User: A leucine near the end of a helix marks the site on this target, archaeal ribonuclease P protein component 2.

Target: MREKKRYIVFRIHSEQPVPYHSLKSAIIDSLLEFLGENDFAKAKPRLIKNLCNGKEGFLQTSPKWVDPCKFALALVHQVADQKIIIQTIKVAGTIKSGKLALIANKKFP

Starting nanobody: QVQLVESGGGLVQAGGSLRLSCAASGYTSDIAYDGWFRQAPGKEREGVAAMSRGGGNILYADSVKGRFTISRDKGKNTVYLQMDSLKPEDTATYYCAAIRSSSSSGGKFHWGQGTQVTVSS

In silico complex, binder last:
């Protein structure tokens, strides 16, 4: 069976952890501005709330929409009055693979 | 008040090169990135390249990495897209964009009017 979902796994570089609702609002606004309402409805992008911890997150979409979503994420520059950088770590076919990528890319001792 | 005017598009054979230019004016202090986007007929708009205003963060779509280069002159009023090793799949209308931080009022993107790039086999 062909895989229909992709997970854009990302890290947030910021001074303080980013609150989920502020992050979601900023990301959805960027996606709506970039895609427009019709394409947004087709892409059905979804932040996975329980995998967003203020420093990392997962955005679910379909393979066709991965590149537009990656760009929209990367272009979020400020949330909750602090500057941020959203860095894509991996585009994964499963949540398990995405979690492994976050562990493998951890820079802290 | 942000004004963006693209130029440099045209017809080119596969394997060829083009350089797009974007003359920009009227930037506000909340513009965070300059970017290039493209849209082929019947397809969704897609990001091609973007560069932060300070130049320290540069983004490329996977489909153009190694072939396209975004740059800016030192006056920061002209943004370029150097397109090498062009393929028929690169045929699209190319748009320059000025991109605000996500917390800005008035929308995130300012778009130019576009310049056509057609790559023949």
């Amino acid at each position: 069976m062909r895989e229909k979902k992709r997970y854009i796994v990302f890290r947030i570089h910021s001074e303080q952890p980013v609150p989920y609702h502020s992050l979601k609002s900023a990301i959805i606004d960027s996606l709506l501005e970039f895609l427009g309402e019709n394409d947004f409805a087709k892409a059905k992008p979804r932040l996975i709330k329980n995998l967003c911890n203020g420093k990392e997150g997962f955005l679910q979409t379909s393979p066709k929409w991965v590149d537009p979503c990656k760009f929209a994420l990367a272009l979020v520059h400020q949330v909750a009055d602090q500057k941020i950088i959203i860095q894509t770590i991996k585009v994964a076919g499963t949540i398990k693979s995405g979690k492994l990528a976050l562990i493998a890319n951890k820079k802290f001792p | 008040q942000v004004q963006l005017v693209e130029s440099g598009g045209g017809l080119v054979q596969a394997g060829g090169s083009l350089r797009l230019s974007c003359a920009a004016s009227g930037y506000t202090s909340d513009i965070a990135y300059d970017g290039w986007f493209r849209q082929a007929p019947g397809k969704e708009r897609e990001g091609v390249a973007a560069m932060s205003r300070g130049g320290g963060n540069i983004l490329y779509a996977d489909s153009v990495k190694g072939r396209f280069t975004i740059s800016r002159d030192k006056g920061k009023n002209t943004v370029y897209l150097q397109m090498d090793s062009l393929k028929p799949e690169d045929t699209a209308t190319y748009y320059c964009a000025a991109i605000r931080s996500s917390s800005s009022s008035g929308g995130k993107f300012h778009w130019g009017q576009g310049t056509q790039v057609t790559v023949s086999s």

How are edits judged?

Reply: Structures and binding effects all come from a prediction model, not from experiments. Each variant is compared with the current lead, and numbering is sequential along each chain.

User: What does Y33→W + S102→R + G107→L do?

Reply: The starting nanobody has no reliable pose, so its contacts are unknown. Predicted binding is much stronger, making this the current lead. W33 rests against target L75 and hydrogen-bonds to its backbone. L107 contacts target S30, L75 and V76, its backbone bonding to S30, while R102 grazes Q78. Covering nonpolar surface probably helps, though no edit is isolated.

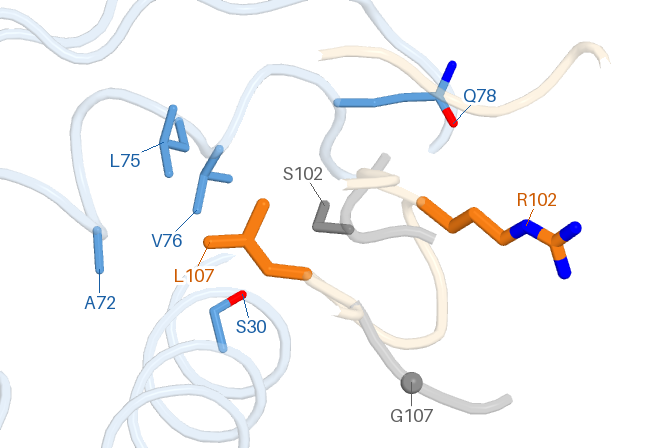
G107→L and S102→R, old side chains gray and new orange, with target S30, L75, V76 and Q78 in blue. The close-ups each come from a single predicted structure, whose polar contacts are dashed; a bond that most other predictions lack is treated as absent in the text.

User: And S101→Y + R102→T + K108→N?

Reply: S101 hydrogen-bonds to the backbone of target H77, R102 grazes Q78, and K108 forms a salt bridge with E33. The variant ranks far lower and cannot be placed reliably. Lost polar contacts may contribute.

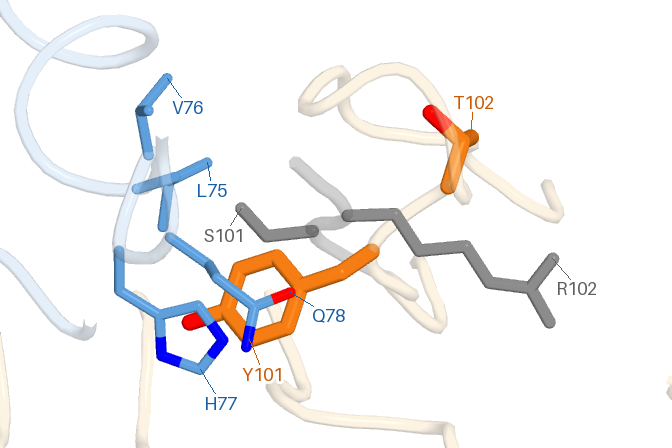
S101→Y and R102→T beside target H77 and Q78.

User: What about S101→N + S103→W + G106→N?

Reply: S101 contacts target H77, S103 hydrogen-bonds with Q78 and D81, and G106 skims A26 and S30. Predicted binding is much weaker, with no dependable pose. Larger side chains may crowd the target loop.

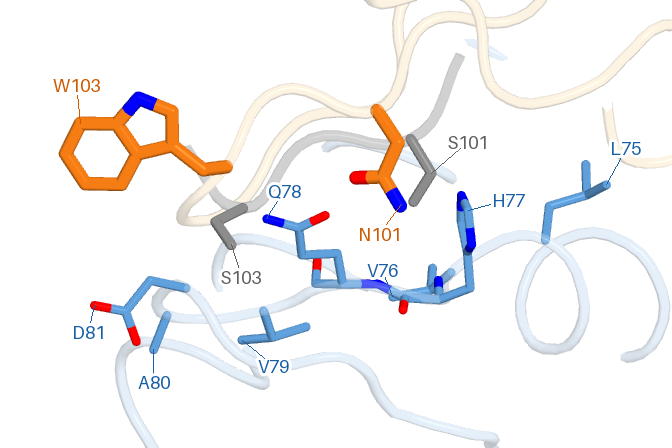
S101→N and S103→W against target H77, Q78 and D81.

User: K108→R alone?

Reply: K108 pairs with target E33. The edit is predicted to be strongly deleterious, leaving the pose uncertain. Arginine keeps the positive charge, so the contacts don't explain this.

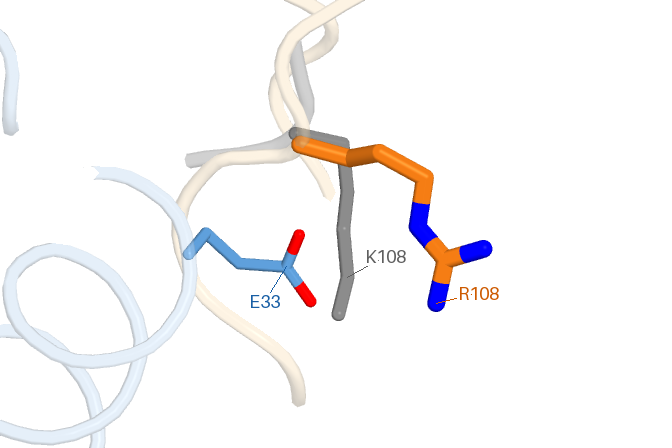
K108→R next to target E33.

User: How does L59→Y + S103→G + L107→R fare?

Reply: L59 lies against target F71, A74 and L75, S103 bonds to Q78 and D81, and L107 covers S30, L75 and V76. By the model, this variant is far less likely to bind. No clear pose emerges, perhaps because bulkier, more polar replacements for the leucines suit the hydrophobic patch poorly.

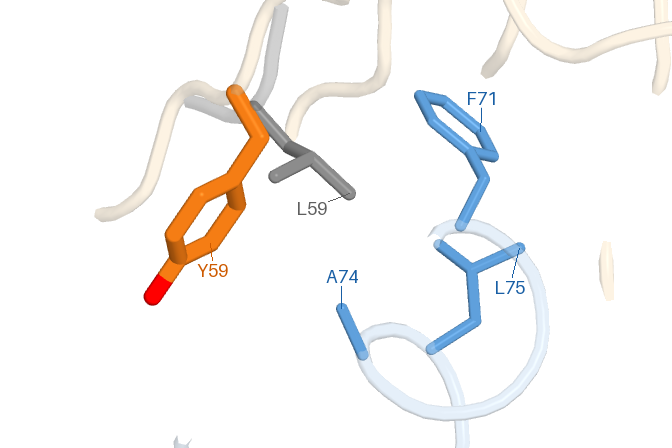
L59→Y near target F71, A74 and L75.

User: And F109→K?

Reply: F109 sits against target E33, F34 and L75. The variant ranks much lower and lacks a settled pose. Lysine presumably cannot replace the ring's nonpolar packing, even with a glutamate nearby.

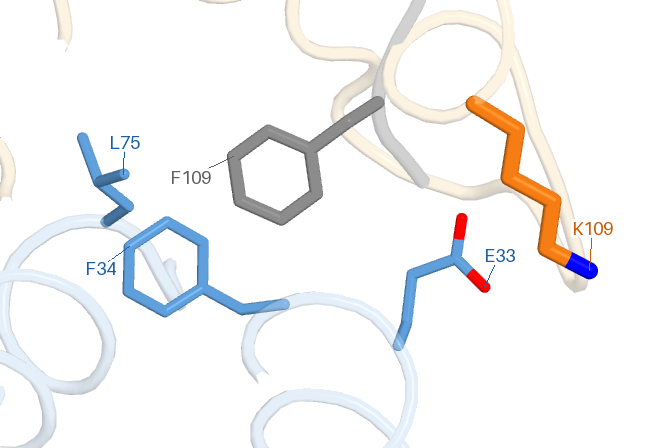
F109→K with target E33, F34 and L75.

User: What happens with G106→K?

Reply: G106 only brushes target A26 and S30. Predicted binding is far weaker, and placement becomes unreliable. A long side chain may not fit so near the helix.

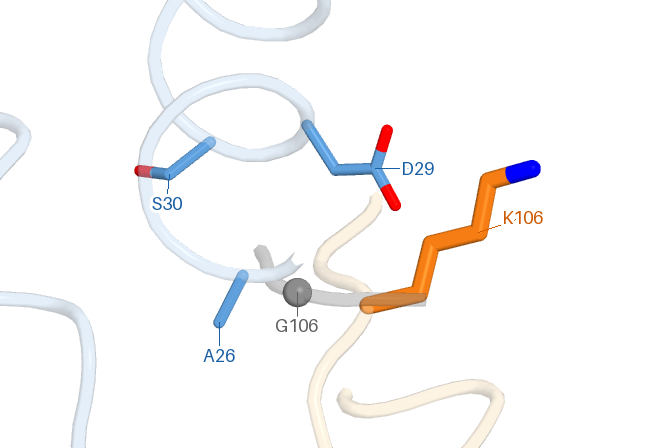
G106→K facing target A26, D29 and S30.

User: S101→N + S103→D + L107→V?

Reply: The serines bond to target H77, Q78 and D81, while L107 spans S30, L75 and V76. The combination is predicted to be highly deleterious, with no trustworthy pose. Aspartate might repel target D81, and valine has less reach than leucine.

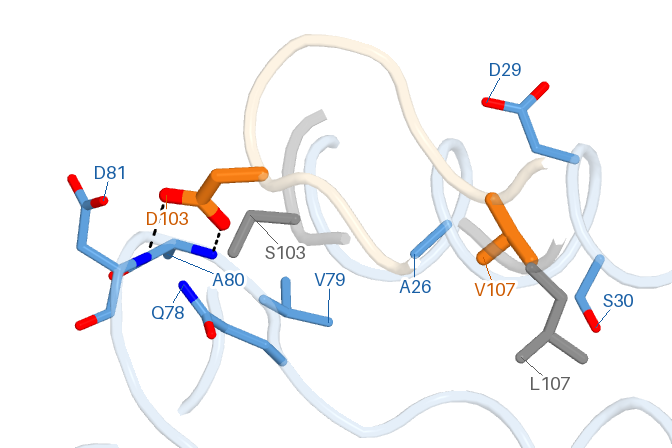
S103→D and L107→V near target S30, Q78 and D81.

User: What about N57→R?

Reply: N57, in CDR2, makes no consistent target contact. The modelled interface improves, and this becomes the current lead. R57 hydrogen-bonds to the backbone of target A74 and leans on I85, although binder E44 loses contact with target K64. Arginine's length probably bridges a gap that asparagine cannot.

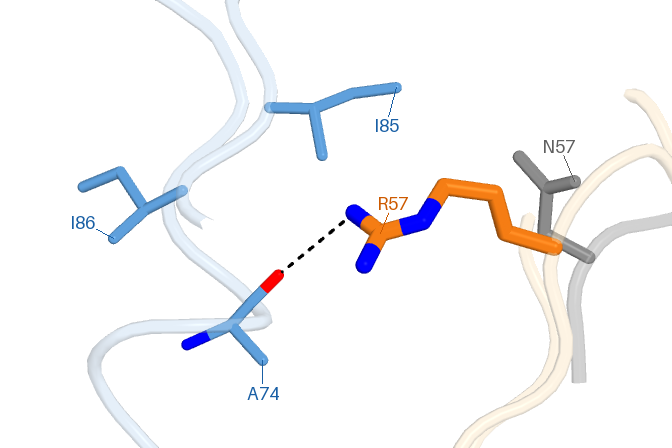
N57→R beside target A74, I85 and I86.

User: And R57→N + S101→L + R102→S?

Reply: R57 reaches target A74 and I85, S101 bonds to H77, and R102 grazes Q78. This ranks far lower, with its pose unresolved. Reverting position 57 likely costs something, and leucine lacks serine's hydroxyl.

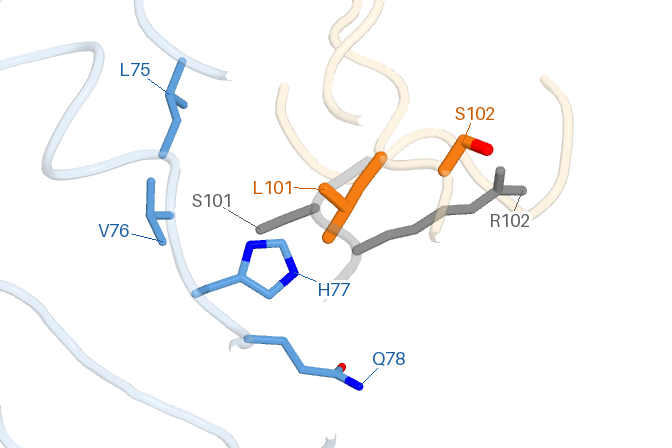
S101→L and R102→S alongside target H77 and Q78.

User: How about R57→N + I99→V + S101→R?

Reply: R57 and S101 have those same partners, and I99 touches target L75. Predicted binding is much weaker, without a credible pose. An earlier lead docks with N57, so the CDR3 edits probably contribute, through reduced packing or crowding.

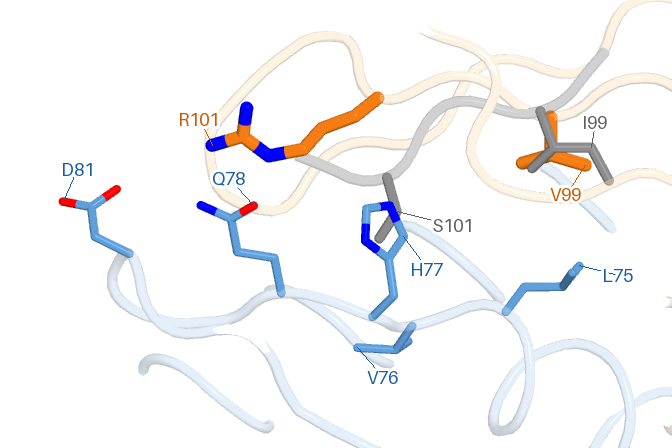
S101→R and I99→V near target L75, H77 and Q78.

User: What does G54→D + G106→A + K108→R do?

Reply: G54 has no regular partner, G106 skims target A26 and S30, and K108 rests on E33. The variant ranks higher and becomes the current lead. A106 fits against target D29 and S30, D54 makes no steady contact, and R108 scarcely reaches E33. Binder S101 loses its bond and packing with target H77, and S103 loses a bond to Q78. Alanine may fill a space too small for lysine, but its share is not isolated. K108→R, unfavorable alone earlier, is carried along.

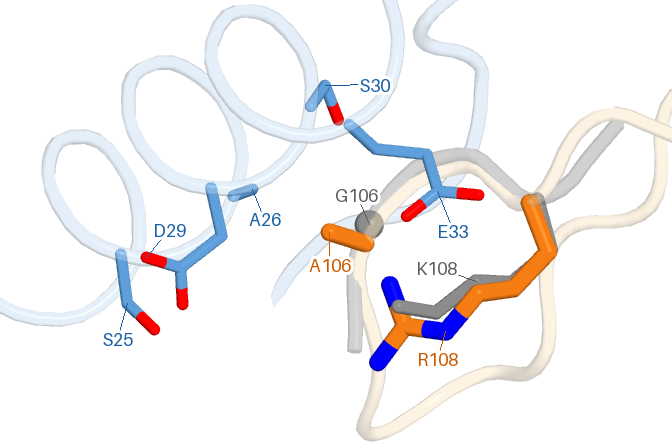
G106→A and K108→R by target D29, S30 and E33.

User: And F109→M?

Reply: F109 still contacts target E33, F34 and L75. The modelled interface deteriorates sharply. Methionine keeps E33 and F34 but misses L75, while binder R45 and L107 lose target F34 and S30, respectively. Given the lysine result too, the rigid ring seems to brace its surroundings as flexible chains cannot.

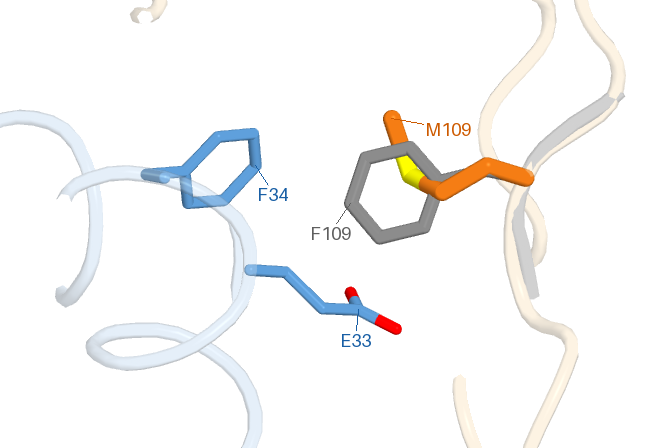
F109→M against target E33 and F34.

User: R57→D + S103→R + F109→L?

Reply: R57 now touches target I85, S103 bonds to D81, and F109 meets E33, F34 and L75. The model finds this much less likely to bind and gives no firm pose. Losing the ring and the reach at position 57 could both matter.

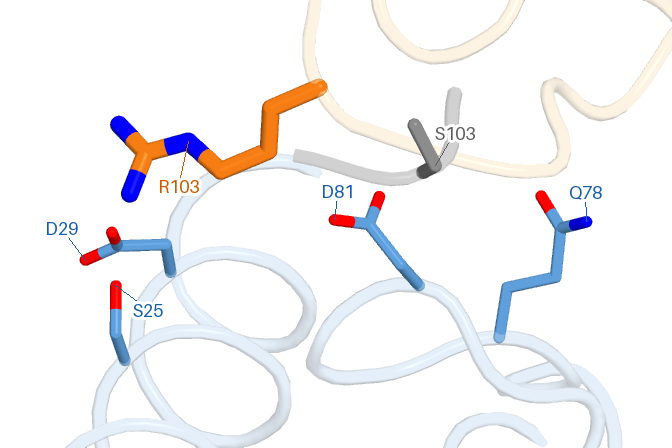
S103→R among target S25, D29, Q78 and D81.

User: What about W33→H + L59→R + S101→T?

Reply: W33 holds target L75, L59 covers F71, A74 and L75, and S101 brushes H77 and Q78. Predicted binding is far weaker, and the pose is indeterminate. A smaller ring and an added charge plausibly disrupt the hydrophobic cluster.

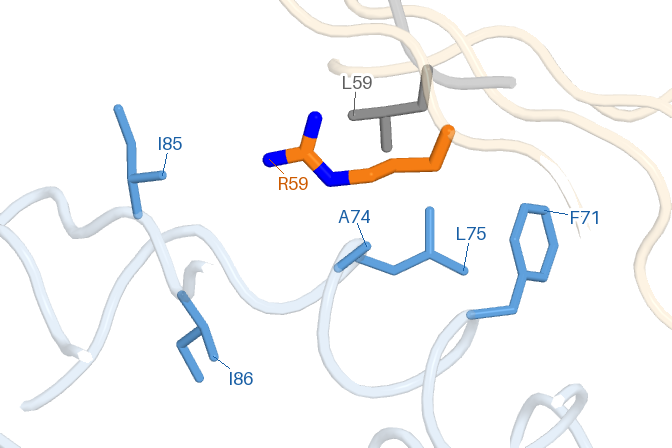
L59→R near target F71, A74, L75 and I85.

User: And A50→I?

Reply: A50, in CDR2, touches target F71. The variant ranks much lower. Isoleucine reaches both F71 and L75, but the pose shifts. Binder W33 gains contact with target A74 yet loses its bond to L75, and binder R57 bonds to the backbone of I86. Binder F37 leaves target F71, and binder E44 leaves W65 and approaches the like-charged target D39. The extra bulk probably pushes the nanobody out of position.

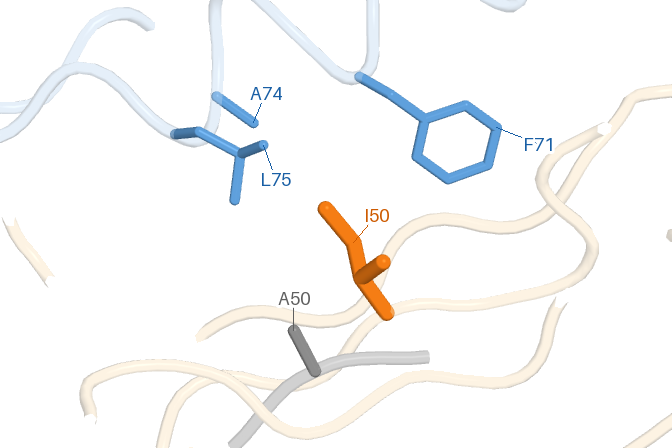
A50→I beside target F71, A74 and L75.

User: Which design is best overall, and what does this target want?

Reply: The best carries Y33→W + G54→D + N57→R + S102→R + G106→A + G107→L + K108→R. Its interface is confidently modelled, and its predicted binding is much stronger than the starting design's.

Final nanobody: QVQLVESGGGLVQAGGSLRLSCAASGYTSDIAWDGWFRQAPGKEREGVAAMSRDGGRILYADSVKGRFTISRDKGKNTVYLQMDSLKPEDTATYYCAAIRSRSSSALRFHWGQGTQVTVSS

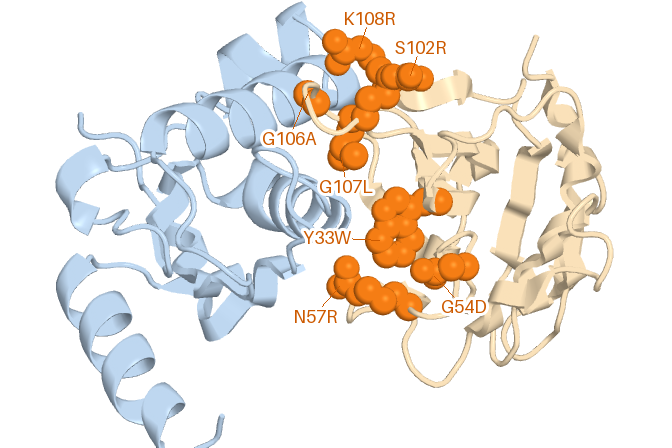
The final complex, target pale blue and binder pale orange, with changed side chains as orange spheres.

The predictions favor surrounding target L75 with hydrophobic binder side chains: W33, L59, I99, L107 and F109, with the clearest evidence for the ring at 109. Framework F37, R45 and W111 cover target F34, and binder D62 forms a salt bridge with target K70. At the edges, they favor a long arginine at 57 and small residues at 101, 103 and 106, though the two serines are only ever edited in combinations. They disfavor bulk at 50, lysine at 106 and charged replacements within the hydrophobic cluster.